Engineer: The target is the UPF0102 protein A3G59_01010 from Candidatus Taylorbacteria, possibly just one domain of it. Its sequence is MIRRHQIGVLGEDLACKFLRSKGYFVIDRNYARRPFGELDIICTKNGVLNFFEVKSVSCEISGEETKVRDRHRPEDNIHKYKIERLKKTATCYLSDKKIDPNKNWLFGVVTVRIDPDKKTARVKLFENIVL

Our 94-residue minibinder starts as NKILKKLLKKYKKILKKKTGKKGDKKLEKQMETYFENIIDTFGLKKDLSEKEQVKIIEKGMKNFIDDMIDLEYGGDSDDPDDPKIKLTKKQLNQ

Co-folded model of the target and the binder:
Amino acid sequence: MIRRHQIGVLGEDLACKFLRSKGYFVIDRNYARRPFGELDIICTKNGVLNFFEVKSVSCEISGEETKVRDRHRPEDNIHKYKIERLKKTATCYLSDKKIDPNKNWLFGVVTVRIDPDKKTARVKLFENIVL
Amino acid sequence: NKILKKLLKKYKKILKKKTGKKGDKKLEKQMETYFENIIDTFGLKKDLSEKEQVKIIEKGMKNFIDDMIDLEYGGDSDDPDDPKIKLTKKQLNQ
């Protein structure tokens, strides 16, 4: 039986492999800056910086995916606070890496559904999410 | 530019060797695009030395090739919105 932290690690590794297959160059992972937040995957494509959040679930957990999604209502209000923290974390990343602080960046999400019994995963890429 | 062309040639050869037969123009095009995306990253970080740039390119190209060997889509798929990936024992871990 696969453990929850192993699902997160595998999901992030699969997300990186999938992003590379879509042409993203992964330059960093798991950047964290207290008290603001974290960036799971930092990558570039066509010269544009992209941050991706990875959401991983196993098949048993994904049978309850509908319940988890209902907790996001209304999503816009919760997203506002999360977006501000993400923007602050992104600003810190640019500063720490000595990248032009006015450089535009994009945000996306990668979802990874892992079926340990069938030894398969389903990966979905949600690019260019408007913040 | 001459070093960059040499590096691309090097990794195209490695890709052909590791994937076996070629004629896979799609995979070669993916690798060229990925190579260009690595180089485009250098515009984000000023003052990278040539030695640092080569190091970044080589690591990126090795990762790309390893991923292309390791990724196995189940069947194929023709669902571009929901591709299925086969997992190895190593990935399921230990």
């Amino acid at each position: 039986m696969i453990r929850r932290h192993q699902i997160g690690v595998l999901g992030e590794d699969l997300a990186c492999k999938f992003l590379r297959s879509k042409g993203y160059f992964v330059i960093d992972r798991n950047y964290a800056r207290r008290p603001f937040g974290e960036l799971d995957i930092i990558c570039t494509k066509n010269g544009v910086l992209n941050f991706f959040e990875v959401k991983s679930v196993s098949c048993e957990i994904s049978g309850e995916e509908t319940k988890v999604r209902d907790r996001h209502r209304p999503e816009d209000n919760i997203h506002k606070y999360k977006i501000e923290r993400l923007k602050k974390t992104a600003t810190c990343y640019l500063s720490d890496k000595k990248i032009d602080p006015n450089k535009n960046w994009l945000f996306g999400v990668v979802t990874v559904r892992i079926d340990p019994d069938k030894k398969t995963a389903r990966v979905k890429l949600f690019e260019n999410i408007v913040l | 530019n001459k070093i960059l062309k040499k590096l691309l040639k090097k990794y195209k050869k490695i890709l052909k060797k590791k994937t076996g037969k070629k004629g896979d123009k799609k995979l070669e095009k993916q690798m060229e695009t990925y190579f260009e995306n690595i180089i485009d990253t250098f515009g984000l970080k000023k003052d990278l030395s040539e030695k640092e740039q080569v190091k970044i390119i080589e690591k990126g190209m090795k990762n790309f090739i390893d991923d292309m060997i390791d990724l196995e889509y189940g069947g194929d798929s023709d669902d571009p919105d929901d591709p299925k990936i086969k997992l190895t024992k190593k990935q399921l871990n230990q």

Where does it sit?

Analyst: Across a target helix bearing K17, F18 and R20, the strand carrying F25, and another strand around A121 to V123. Binder helices 2 and 3 and a short strand supply most contacts. Structures and outcomes alike are computed, with nothing measured in a lab.

Engineer: Call the best design so far the parent sequence. True or false: the D67→P variant and the parent sequence are predicted to bind about equally.

Analyst: False; predicted binding is far worse, with no reliable placement on the target. In helix 3, D67 forms salt bridges with the target's K17 and R20. Proline removes that charge and probably disrupts the helix.

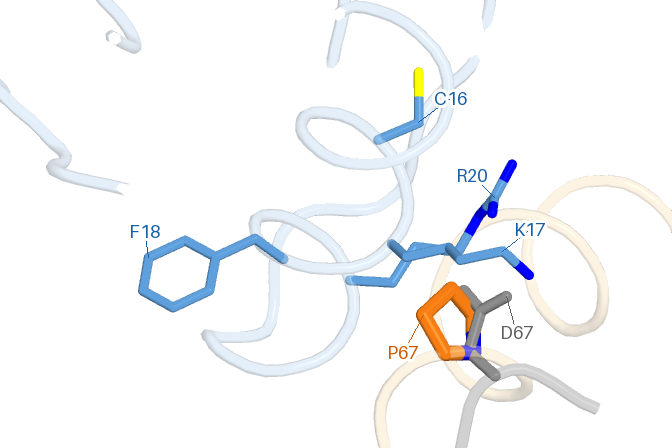
D67→P laid onto the parent's pose by target K17 and R20, with the old side chain gray, the new one orange and target residues blue. Each close-up shows one of several predicted models, with close polar atoms joined by dashes; the text follows the consensus of the predictions, so the two can differ.

Engineer: Does I38→L with D81→N strengthen the predicted hold?

Analyst: No, it weakens. In helix 2, leucine still meets the target's F25, while loop position 81 only grazes the target with either side chain. The contacts don't explain the drop or single out an edit.

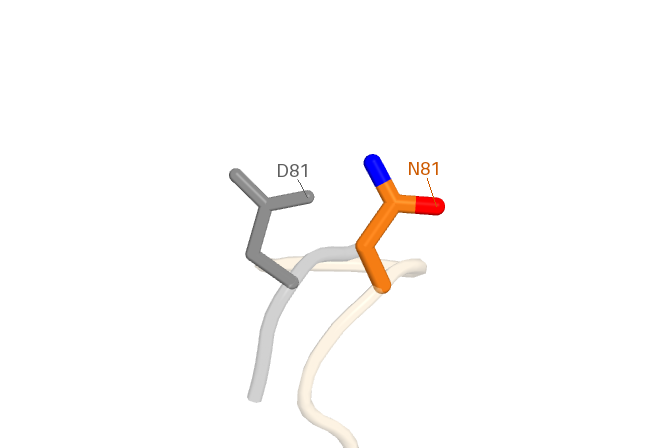
D81→N, with no target residue near enough to draw.

Engineer: Would L71→E with L92→Q make a stronger or weaker candidate?

Analyst: Much weaker, it seems. L71 rests against the target's K17, but glutamate finds no lasting contact, and D67's bridge to K17 goes too. In helix 4, Q92 keeps target K119 but loses P116. Both sites may prefer nonpolar contact, though the edits can't be separated.

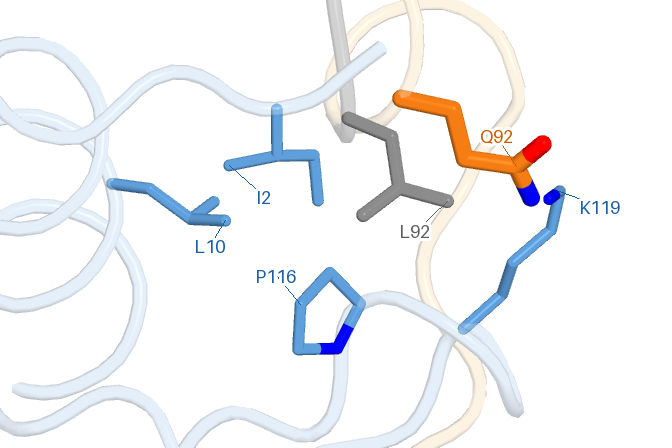
L92→Q near target P116 and K119.

Engineer: Is this a worse binder after I38→N?

Analyst: Yes, far worse in the prediction, which finds no dependable docking. I38 lies against the target's F25, and a polar amide is probably a poor cover for that ring.

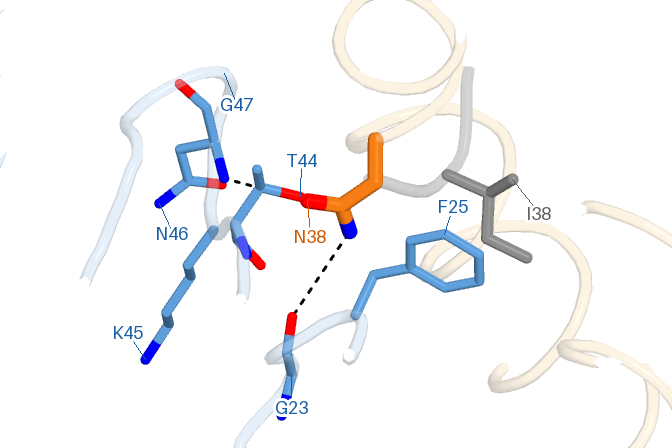
I38→N near target F25, T44 and K45.

Engineer: True or false: the Y34→N variant is expected to match the parent sequence.

Analyst: False; it is expected to bind far worse, and its position becomes uncertain. From helix 2, Y34 spans the target's R20, G23, Y24 and F25. Asparagine is likely too small and polar to replace that broad surface.

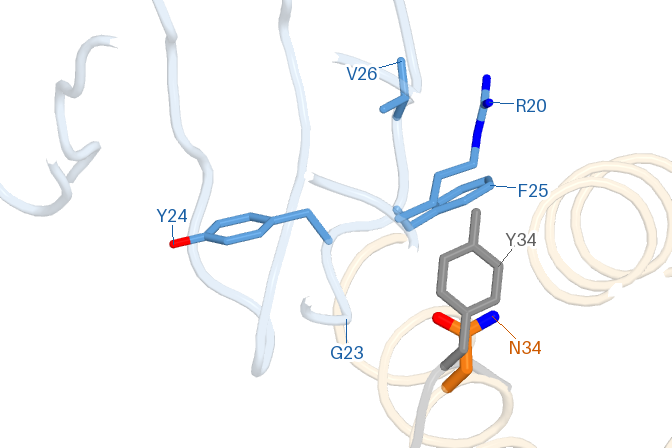
Y34→N laid onto the parent's pose by target R20, G23, Y24 and F25.

Engineer: Does I38→F strengthen binding?

Analyst: No, predicted binding gets much weaker, again without a trustworthy arrangement. Phenylalanine is hydrophobic like isoleucine, so the spot beside target F25 seems to demand a particular size and shape too.

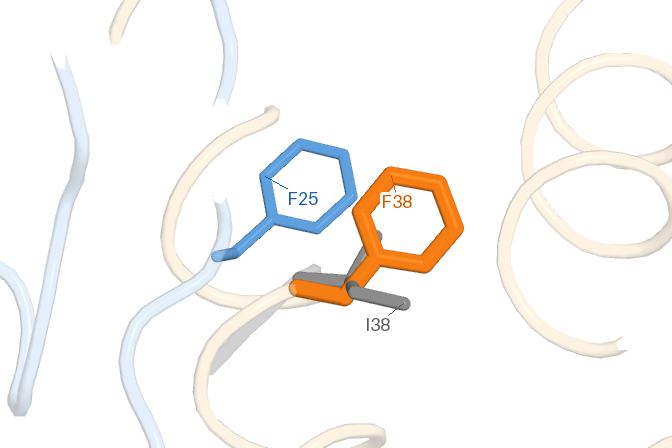
I38→F beside target F25.

Engineer: Stronger or weaker with L44→D and K84→V?

Analyst: Much weaker, by the prediction. D44 in helix 2 adds a salt bridge to target K103, which leucine simply touches. On the strand, V84 keeps target T120 and R122 and removes a like-charge pairing with R122. Both look helpful, yet binder D82 loses its backbone hydrogen bond to R122. Which edit costs more is unclear.

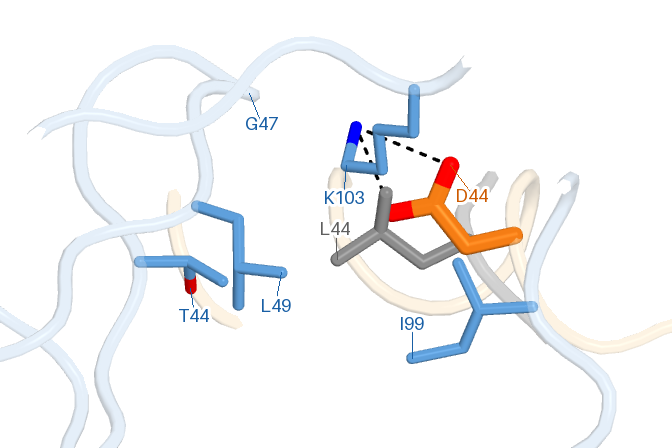
L44→D near target I99 and K103.

Engineer: Is the binder worse after D67→E?

Analyst: Yes, far worse as modelled. Glutamate still bridges to target K17 and R20, but the binder's D70 and L71 both lose K17. The longer side chain may upset its neighbours, so charge alone appears insufficient.

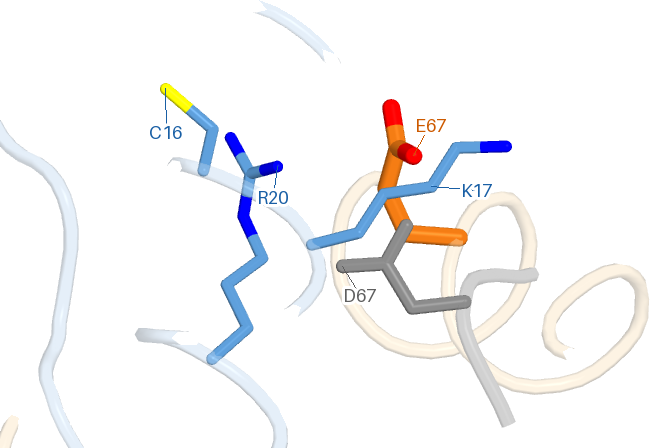
D67→E by target K17 and R20.

Engineer: True or false: P83→V leaves predicted binding about equal.

Analyst: False; it is predicted to bind better. Valine keeps the contact with target F18 and adds a backbone hydrogen bond with V123. Proline has no amide hydrogen to donate, so valine plausibly lets the strands pair further. Binder D81 now pairs with target L125 and bridges to K22, though D82 loses its backbone bond to R122. This variant becomes the parent sequence.

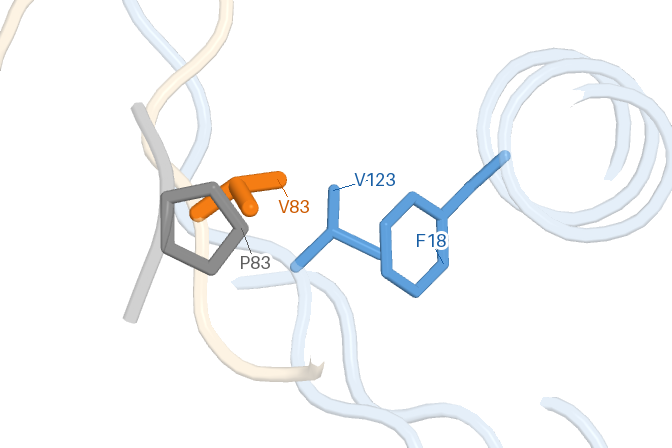
P83→V by target F18 and V123.

Engineer: Does D82→E strengthen the hold?

Analyst: No, predicted binding stays roughly where it was. Either acid on the strand bridges to target R122 and touches K124. Binder D79 gains a bridge to K124 while D81 loses its bridge to K22, perhaps an even trade. The parent sequence stays.

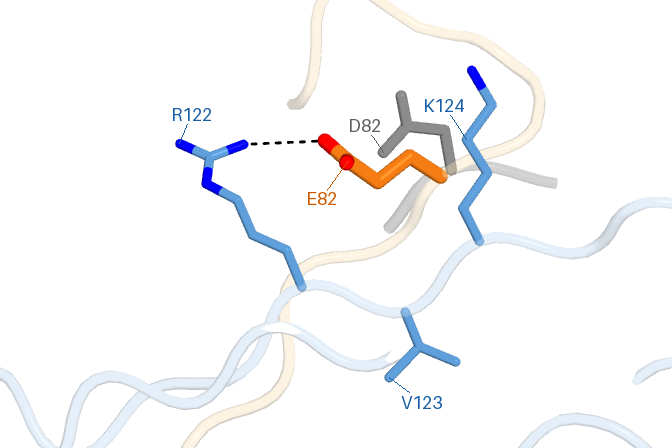
D82→E by target R122 and K124.

Engineer: Would I38→L alone be stronger or weaker?

Analyst: Weaker, it seems. Leucine still reaches target F25, while binder Y34 trades target G23 for Y24. With asparagine and phenylalanine also faring poorly, isoleucine's branching near the backbone may fit best.

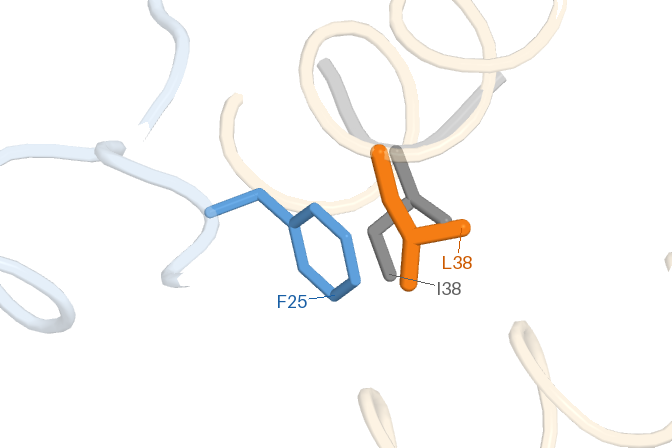
I38→L beside target F25.

Engineer: Is the binder worse after G60→D?

Analyst: No, it is predicted to bind about the same. Glycine in helix 3 hardly reaches target F25; aspartate contacts it and bridges to R20. But the binder's Q30 and N37 lose hydrogen bonds to the backbone of target S21 and G23, possibly cancelling the gain. The edit isn't kept.

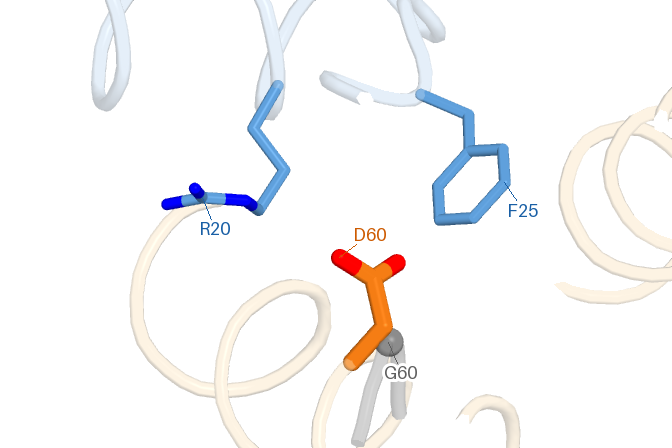
G60→D by target R20 and F25.

Engineer: True or false: T41→S with D81→N is expected to equal the parent sequence.

Analyst: False; expected binding is better. In helix 2, serine stays against target F25 and touches T44, without threonine's hydrogen bond. N81 keeps the pairing with target L125, exchanges the K22 salt bridge for a hydrogen bond, and also bonds to E127, where aspartate faces a like charge. Relieving that repulsion could help, now that this loop lies closer than when D81→N accompanied I38→L. Neither edit is tested alone, and both join the parent sequence.

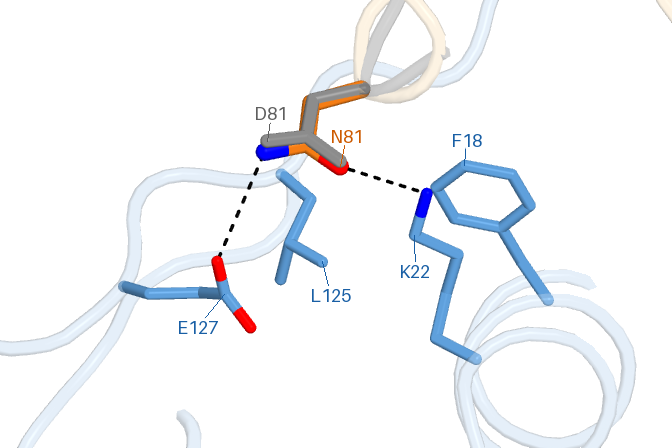
D81→N near target K22, L125 and E127.

Engineer: Does K84→N strengthen binding?

Analyst: No, it stays about level in the prediction. Lysine touches target T120, whereas asparagine merely brushes A121 and R122. That contact seems dispensable, although this doesn't tell us whether valine is harmless here. K84 stays.

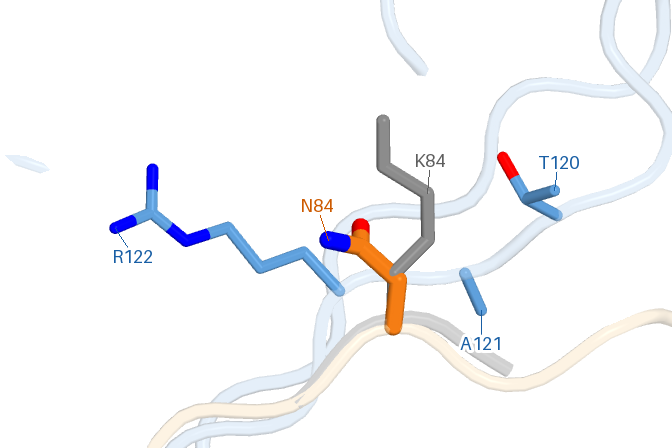
K84→N near target T120, A121 and R122.

Engineer: Stronger or weaker with D40→E and I85→V?

Analyst: Weaker, as computed. In helix 2, E40 reaches target N46 and bonds to G47's backbone, both of which aspartate only skims. V85 keeps the strand pairing with target A121 but loses V123. That lost hydrophobic contact could be the cost, but the edits come together.

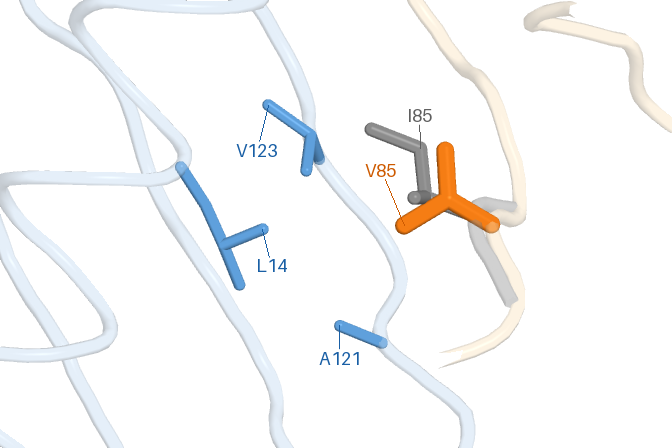
I85→V near target L14, A121 and V123.

Engineer: Is the binder worse after S41→H?

Analyst: Yes, predicted binding is worse. Histidine keeps target F25 but swaps T44 for I27, and binder M68 loses target R20. The ring may be too bulky for a place that accepts serine or threonine.

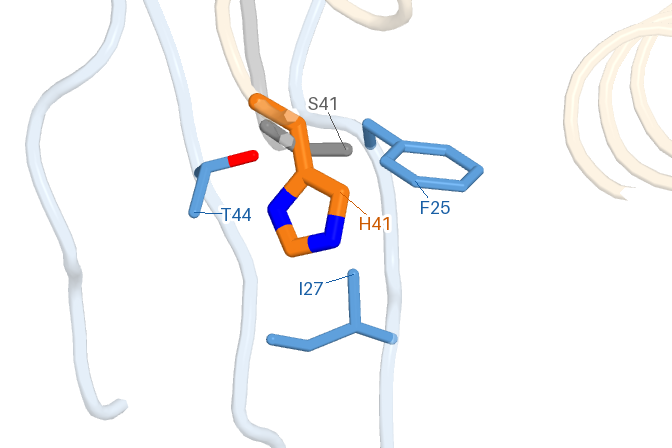
S41→H near target F25, I27 and T44.

Engineer: Which design comes out best?

Analyst: The one carrying T41→S, D81→N and P83→V, with a confidently modelled interface and better predicted binding than the start: NKILKKLLKKYKKILKKKTGKKGDKKLEKQMETYFENIIDSFGLKKDLSEKEQVKIIEKGMKNFIDDMIDLEYGGDSDDPNDVKIKLTKKQLNQ

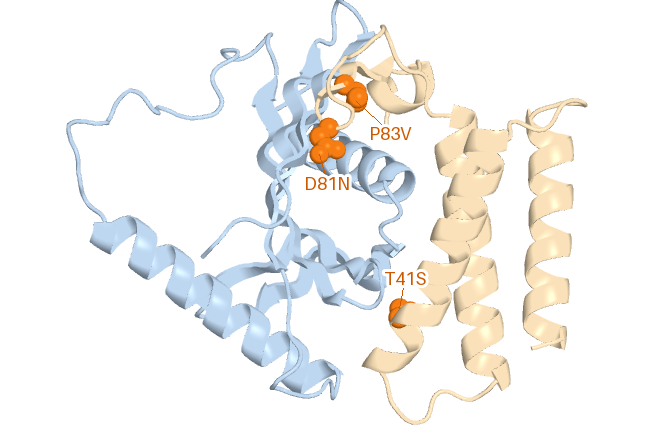
The final complex, target pale blue and binder pale orange, with side chains that differ from the start as orange spheres.

Engineer: So what does this target want from a binder?

Analyst: The predictions favor covering target F25 and its neighbours with a broad aromatic at binder position 34, isoleucine at 38 and a small side chain at 41. They favor aspartate specifically at 67, facing target K17 and R20. Along the target's A121 to L125, they favor backbone pairing, with a hydrophobic residue at 83 that can donate a hydrogen bond. Evidence from paired edits leans more tentatively toward a neutral amide at 81, isoleucine at 85 and leucines at 44, 71 and 92. Positions 60, 82 and 84 allow some variation.

They disfavor proline at 67 or 83, asparagine at 34 or 38, and extra bulk at 38 or 41. Even conservative swaps can lower predicted binding, and an added salt bridge is no guarantee of raising it.